# Fitting a nanobody to a helix, a loop and a strand

A protein surface made of small side chains and exposed backbone poses a chemical problem: it offers little to grip, and any polar group that a binder covers must give up water. The site considered here, where a helix runs through a short loop into a strand, belongs to a putative bacterial pre-16S rRNA nuclease. The binder is a nanobody, whose recognition loops are CDR1, CDR2 and CDR3.

Target sequence: MHADPPRSPLAERPRVLGVDPGARRVGLAVSDPLGLTAQGLETFVRGRGSLLAHLEALARDYALERVVVGLPRRLDGGEGDAAASARQLAARIATALGLPVELWDERLTSAAAQRAFPAGSRKDWDRLAAVFILQSWLDARAGTEPEASA

Starting nanobody: QVQLQESGGGLVQAGGSLRLSCAASGRTSNTLTTGWFRQAPGKEREFVATVNWNNGNTVYADFVKGRFTLSRDNAKNMVYLQMNSLKPEDTAVYYCGASLISGIPWRPGDYQYWGQGTQVTVSS

The predicted pose of the binder on its target:
């Protein structure tokens, strides 16, 4: 039985896009209208058009407020070529969309996606990785925001 | 669109102090970090210090650690760079930049908005 919280009803939240950057396949996810869960979107395959143009369309269609881009760190916490590429992509996204871009550690999300869906295609794993990246960010945001009564 | 305005530059003797200010206006709610850079004549713009607006995390370039302190006033949309123990090699135009990217954006290309710069001159 749910409590009756007249002071703090759930409100619609601006949407957030999650991005799992890859050389050929870019995983994508978007937050639900309440900002609680990440929902997978179709994976973008580079070479079939402009990634930035695609992201601009998503930003308009979902009225995005923010983008979260996975930052692939090595297990020791250091950054290699993949991290440098992710940072460059984040800068290009920020410039093109005019939206804040969060770089978010993905060391735990890629392996979790493959464990969660071992029979999936590479597009499925890329989409799950983006879901885990975005979900991890959404969970961290919820843990740091003041609870509006309830 | 964010507008940035630096102030507080000037001429100071070696060993002296200056406090630089960066005032932000416009659509500042999307800005995640503010950073200070400097540029001496004929040189590339180089990272000095940065602060994250959400958590206050600051990072300093190695050459300025211990001499410069970065602080912020969220209510006034101000970032300050307190520069102590100034040396002639600190002479440069100092720029503040605003970035829409979280993390530690130490490269000029990570910043989407820039101020006009303020001159700092340290005499021997």
């Amino acid at each position: 039985m749910h409590a009756d919280p007249p002071r703090s009803p759930l409100a619609e939240r601006p949407r957030v896009l999650g991005v799992d950057p890859g050389a050929r396949r870019v995983g994508l996810a978007v937050s639900d209208p309440l900002g609680l869960t990440a929902q997978g979107l179709e994976t973008f395959v580079r070479g079939r058009g402009s990634l930035l143009a695609h992201l601009e369309a998503l930003a308009r269609d979902y009225a995005l407020e923010r983008v979260v881009v996975g930052l692939p760190r090595r297990l020791d916490g250091g950054e290699g070529d993949a991290a440098a590429s992710a940072r460059q992509l984040a800068a290009r996204i920020a410039t093109a969309l005019g939206l804040p871009v969060e770089l978010w550690d993905e060391r735990l999300t890629s392996a979790a996606a493959q464990r969660a869906f071992p029979a999936g295609s590479r597009k499925d794993w890329d989409r799950l990785a983006a879901v885990f990246i975005l979900q991890s960010w959404l969970d961290a945001r919820a843990g740091t925001e003041p609870e509006a009564s309830a | 669109q964010v507008q940035l305005q630096e102030s507080g530059g000037g001429l100071v003797q070696a060993g002296g102090s200056l406090r630089l200010s960066c005032a932000a206006s416009g659509r500042t709610s999307n800005t995640l970090t503010t950073g200070w850079f400097r540029q001496a004549p004929g040189k590339e713009r180089e990272f000095v210090a940065t602060v994250n607006w959400n958590n206050g995390n600051t990072v300093y370039a190695d050459f300025v650690k211990g001499r410069f302190t970065l602080s912020r006033d969220n209510a006034k949309n101000m970032v300050y760079l307190q520069m102590n123990s100034l040396k002639p090699e600190d002479t440069a135009v100092y720029y503040c930049g605003a970035s829409l990217i979280s993390g530690i954006p130490w490269r000029p290309g990570d910043y989407q908005y820039w101020g006009q710069g303020t001159q700092v001159t340290v005499s021997s």

All structures and binding effects are predictions, not measurements, and may be mistaken. Residues are numbered sequentially along each chain, without an antibody numbering scheme, and mutations are always in the binder. The starting nanobody, our first running best, has no reliably modelled position on the target.

## Variant 1

Gly103 to Ala and Gln112 to Ala both alter CDR3, where no contacts can yet be assigned. Predicted affinity decreases. The binder's placement stays uncertain, so contacts offer no explanation.

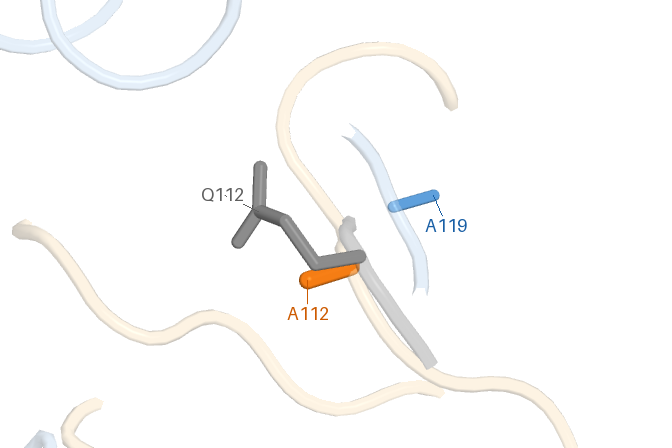
Gln112 to Ala near target Ala119, with the earlier binder laid onto the new pose; in close-ups the old side chain is gray, the new one orange and target residues blue. These views use one predicted model apiece and draw its polar contacts as dashes; the discussion ignores those that don't recur across predictions.

## Variant 2

Asn54 to Ser, in CDR2, is paired with Gly103 to Ala; neither original residue has a known partner. Predicted binding is reduced. Again no dependable complex emerges, and the two effects cannot be separated.

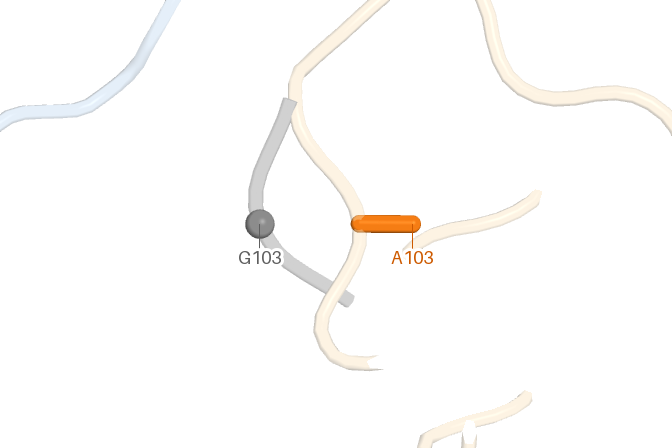
Gly103 to Ala, with no target residue close enough to draw.

## Variant 3

Gln112 to Ala is made alone, removing an amide with no assigned contact. The variant is inferior by the score. Shortening this side chain does not by itself settle the starting binder onto the target.

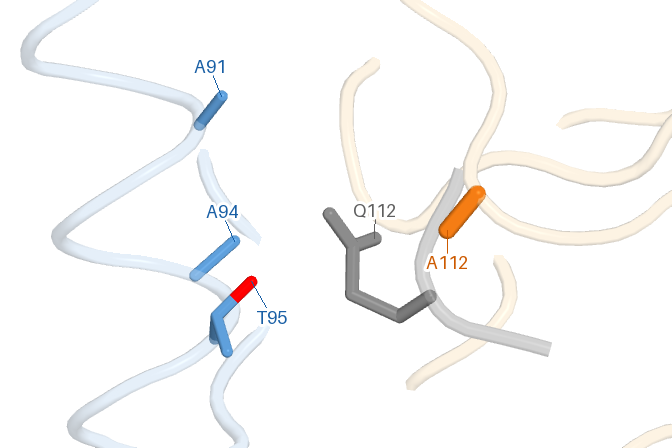
Gln112 to Ala, with target Ala91, Ala94 and Thr95.

## Variant 4

Asn54 to Ser and Gln112 to Ala replace two amides whose partners are unknown. Predicted affinity decreases, and the binding geometry remains unresolved. The starting sequence is still the running best.

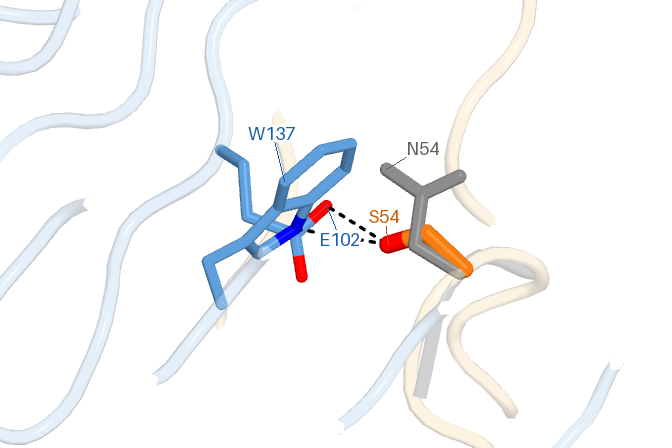
Asn54 to Ser near target Glu102 and Trp137, with the earlier binder laid onto the new pose.

## Variant 5

Thr33 to Ser in CDR1 and Asn52 to Ser in CDR2 shrink two polar residues, also without assigned contacts. Predicted binding is greatly improved, and both mutations enter the running best.

A defined interface now appears, yet neither serine touches the target consistently. The effect may be indirect, perhaps through loop shape, and neither mutation can claim it alone.

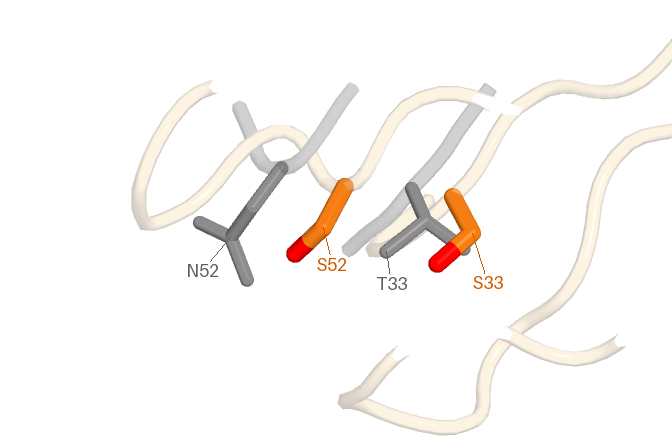
Thr33 to Ser and Asn52 to Ser, with no target residue close enough to draw.

## Variant 6

Asn30 to Trp and Leu100 to Phe introduce aromatic rings. Binder Asn30 rests against target Pro100. Binder Leu100 lies against target Ala94, Gly98 and Leu99, and makes a backbone hydrogen bond with target Val101.

Predicted affinity decreases sharply, and the complex loses its defined arrangement. Either ring may be too bulky for the close fit around the target loop.

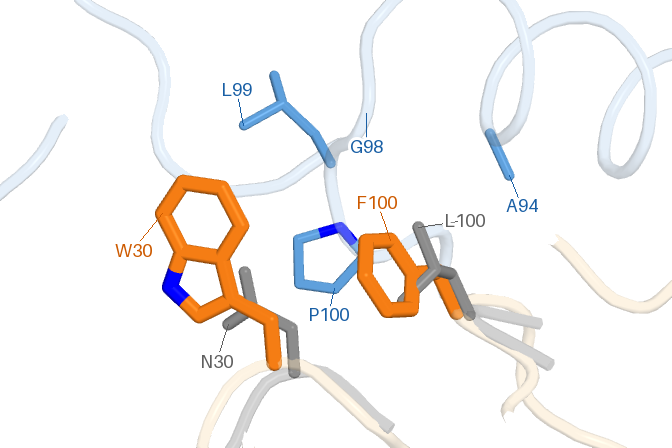
Leu100 to Phe and Asn30 to Trp, with target Ala94, Gly98, Leu99 and Pro100.

## Variant 7

Leu32 to Ile changes a CDR1 residue that leans on target Pro100. The variant is far inferior by the score, with no reliable placement left.

Leucine and isoleucine have the same atoms, but isoleucine branches closer to the backbone. This position therefore seems to need a particular shape as well as a nonpolar surface.

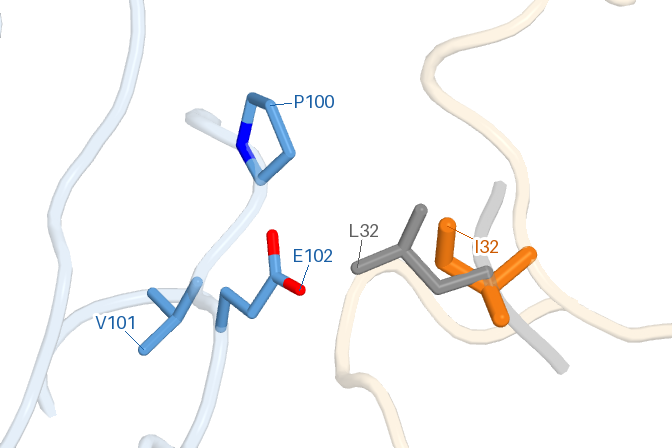
Leu32 to Ile, with target Pro100, Val101 and Glu102.

## Variant 8

Three mutations come together: Thr31 to Ile, Asn55 to Asp and Gln112 to Ala. Binder Thr31 and Asn55 have no persistent contacts, while Gln112 lies against target Ala94 and Thr95. Predicted binding is improved, and all three are carried forward.

Ile31 and Asp55 make no lasting contact either. Ala112 keeps only target Thr95, and binder Ile101 loses its contact with target Leu103, so the contacts do not explain the gain. Ala112 was unfavorable alone in variant 3; either its new background matters or the other mutations supply the benefit.

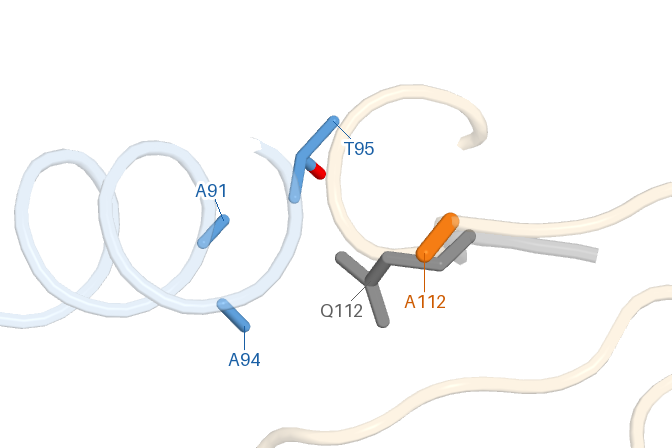
Gln112 to Ala, with target Ala91, Ala94 and Thr95.

## Variant 9

The mutations are Leu32 to Ala, Ile101 to Val and Ala112 to Thr. The original binder residues meet, respectively, target Pro100, the Ala90 and Ala91 pair, and Thr95.

Predicted affinity falls steeply, and the model cannot place the binder with confidence. Trimming two nonpolar side chains may leave gaps, while threonine adds a branch beside the helix; any of these could be responsible.

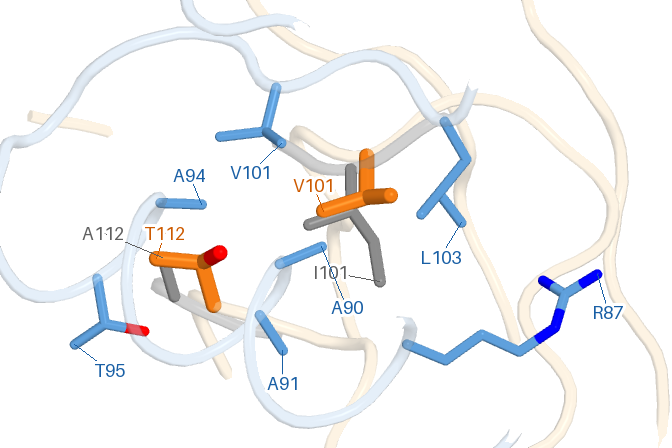
Ile101 to Val and Ala112 to Thr, with target Arg87, Ala90, Ala91, Ala94, Thr95, Val101 and Leu103.

## Variant 10

Leu100 to Ile, Pro105 to Gly and Ala112 to Asp all alter CDR3. Binder Leu100 covers target Ala94, Gly98 and Leu99 and bonds to the backbone of Val101. Binder Pro105 has no regular partner, and Ala112 touches target Thr95.

Predicted binding is strongly reduced, leaving the interface undefined. Altered branching, a more flexible loop and a new charge are all plausible causes.

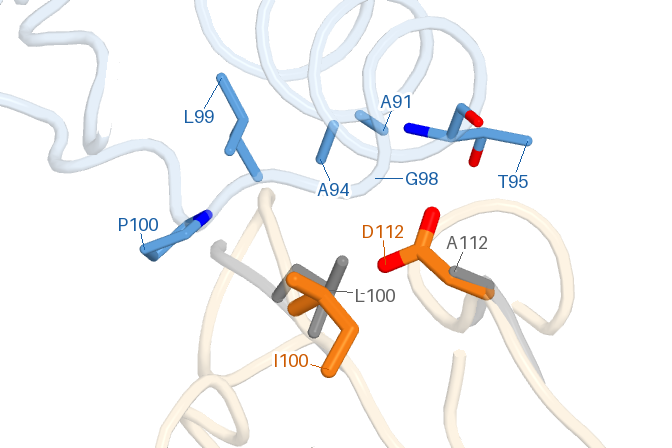
Leu100 to Ile and Ala112 to Asp, with the variant laid onto the earlier pose beside target Ala91, Ala94, Thr95, Gly98, Leu99 and Pro100.

## Variant 11

Tyr113 to Arg replaces a CDR3 ring that only grazes target Gly98. Predicted affinity increases, and this variant becomes the running best.

Arg113 forms a hydrogen bond to the backbone of target Thr95. Carbonyl oxygens at the end of a helix often lack partners within the helix, and a long, positively charged donor is well suited to reach them. That probably explains the gain.

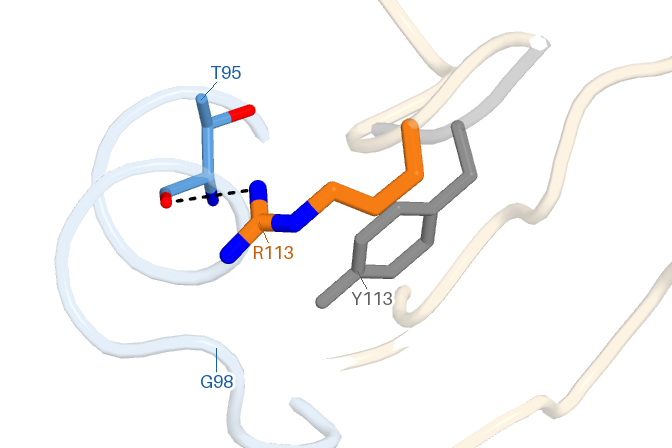
Tyr113 to Arg, with target Thr95 and Gly98.

## Variant 12

Here we have Asn30 to Thr, Ser102 to Thr and Arg113 to Gly. Binder Asn30 bonds to the backbone of target Gly98 and touches Pro100. Binder Ser102 hydrogen-bonds to the backbones of target Val101 and Leu103 and lies against Glu102. Binder Arg113 bonds to the backbone of target Thr95.

The result is far inferior by the score, and no trustworthy pose survives. Glycine cannot replace arginine's side-chain bond, and the threonines may disturb the others, but their shares are unknown.

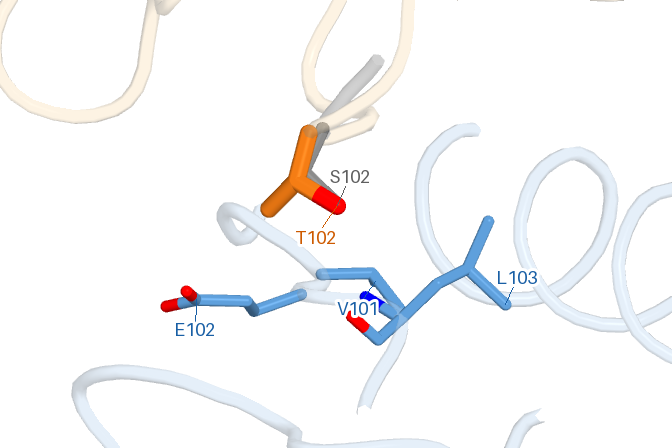
Ser102 to Thr, with the variant laid onto the earlier pose beside target Val101, Glu102 and Leu103.

## Variant 13

Tyr111 to Lys changes a CDR3 residue in marginal contact with target Thr95. Predicted binding is greatly reduced, and the binder's position becomes uncertain.

So light a contact hardly accounts for this loss. The ring may instead support the conformation of CDR3.

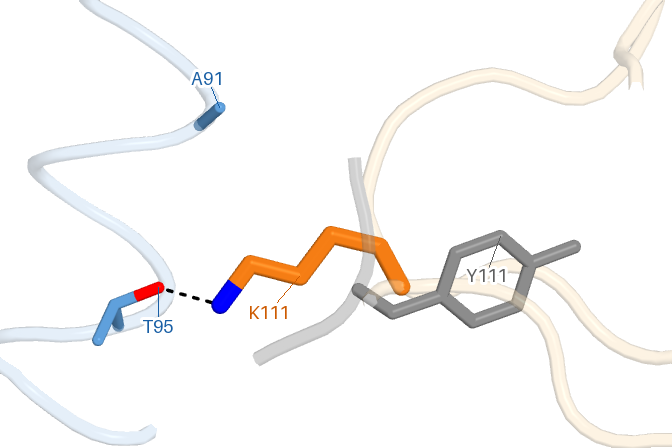
Tyr111 to Lys, with target Ala91 and Thr95.

## Variant 14

Leu32 to Trp accompanies the reversal Arg113 to Tyr. Binder Leu32 sits against target Pro100, and Arg113 bonds to the backbone of target Thr95. Predicted affinity decreases markedly.

A pose persists, but Trp32 meets target Glu102 instead of Pro100, and Tyr113 merely brushes target Gly98. Variant 11 suggests that losing arginine costs something; the displaced contact at position 32 probably adds to it.

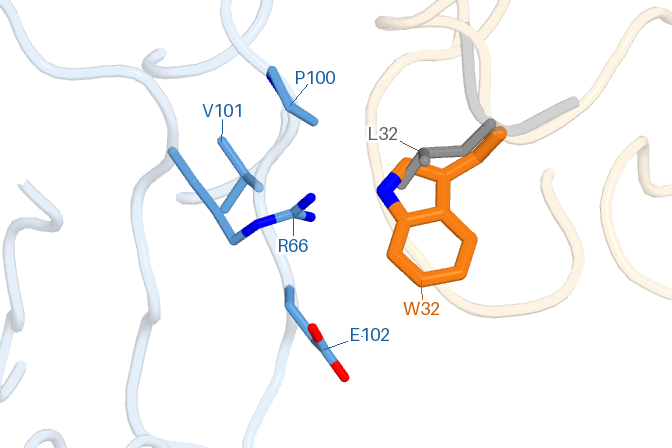
Leu32 to Trp, with target Arg66, Pro100, Val101 and Glu102.

## Variant 15

Leu100 to Arg is combined with Arg113 to Asn. Binder Leu100 touches target Gly98 and Leu99 and shares a backbone bond with Val101, while Arg113 reaches the backbone of target Thr95.

By the score this variant is much inferior, and it lacks a credible placement. Arginine may fit poorly in leucine's snug, nonpolar position, and asparagine may be too short to reach the helix.

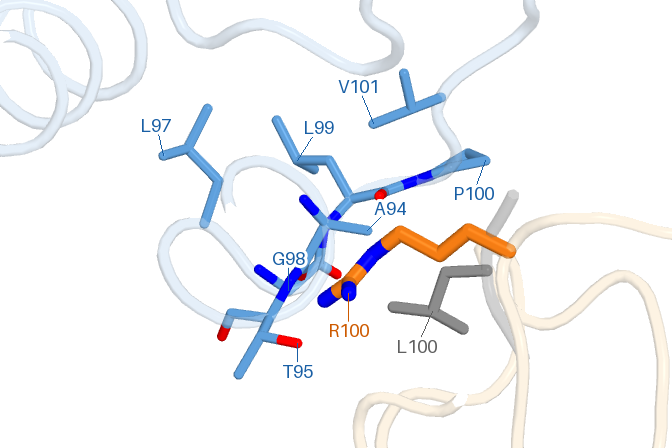
Leu100 to Arg, with the variant laid onto the earlier pose beside target Ala94, Thr95, Leu97, Gly98, Leu99, Pro100 and Val101.

## Variant 16

Ala112 to Asp alone replaces the methyl group resting on target Thr95. Predicted affinity drops severely, and the defined pose disappears.

The larger glutamine occupied this position in a defined complex, so size is an unlikely explanation. More probably, the carboxylate gives up water without finding a partner. This mutation could also have sufficed for the loss in variant 10.

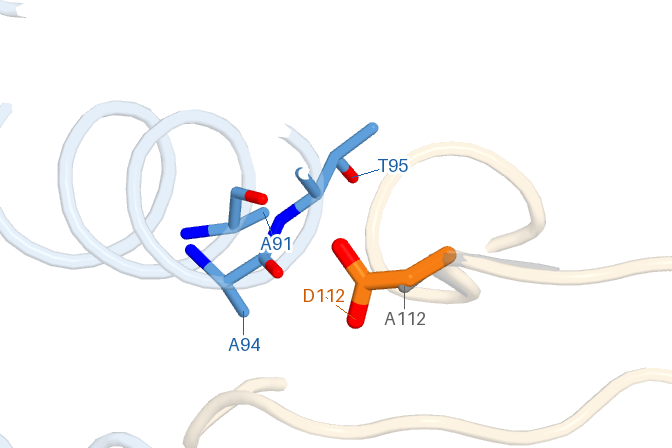
Ala112 to Asp, with the variant laid onto the earlier pose beside target Ala91, Ala94 and Thr95.

## What the target asks of a binder

The overall best is variant 11, carrying Thr31 to Ile, Thr33 to Ser, Asn52 to Ser, Asn55 to Asp, Gln112 to Ala and Tyr113 to Arg. Its predicted binding is far better than the start's, though the modelled interface is only moderately certain.

Final nanobody: QVQLQESGGGLVQAGGSLRLSCAASGRTSNILSTGWFRQAPGKEREFVATVSWNDGNTVYADFVKGRFTLSRDNAKNMVYLQMNSLKPEDTAVYYCGASLISGIPWRPGDYARWGQGTQVTVSS

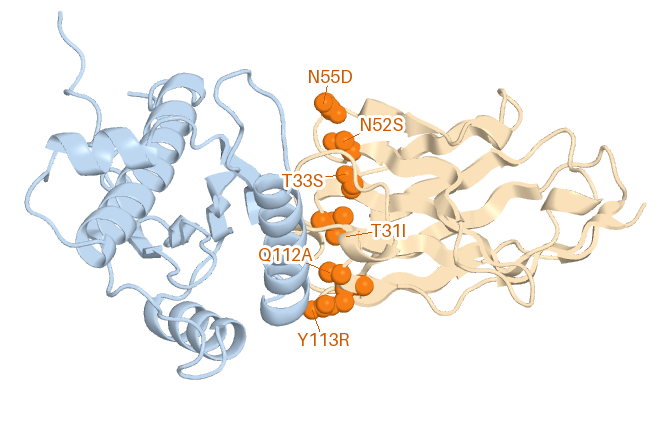
The final complex, with the target pale blue, the binder pale orange and side chains that differ from the start as orange spheres.

The predictions favor well-fitted nonpolar side chains: binder Leu32 on target Pro100, binder Leu100 on target Gly98 and Leu99, and binder Ile101 on target Ala90 and Ala91. Of these, only Leu32 was changed in isolation.

They also favor hydrogen bonds to the target's backbone. Binder Leu100 and Ser102 pair with the strand, the amide-bearing Asn30 engages target Gly98, and the long donor Arg113 reaches target Thr95. Beside the helix, binder position 112 suits an uncharged residue such as alanine.

The predictions argue against aspartate at binder position 112, isoleucine at 32 and lysine in place of Tyr111. With less certainty, they discourage bulky rings against the target loop and shorter residues at binder position 113. They favor keeping binder Ser33 and Ser52 together, even though neither makes a steady contact.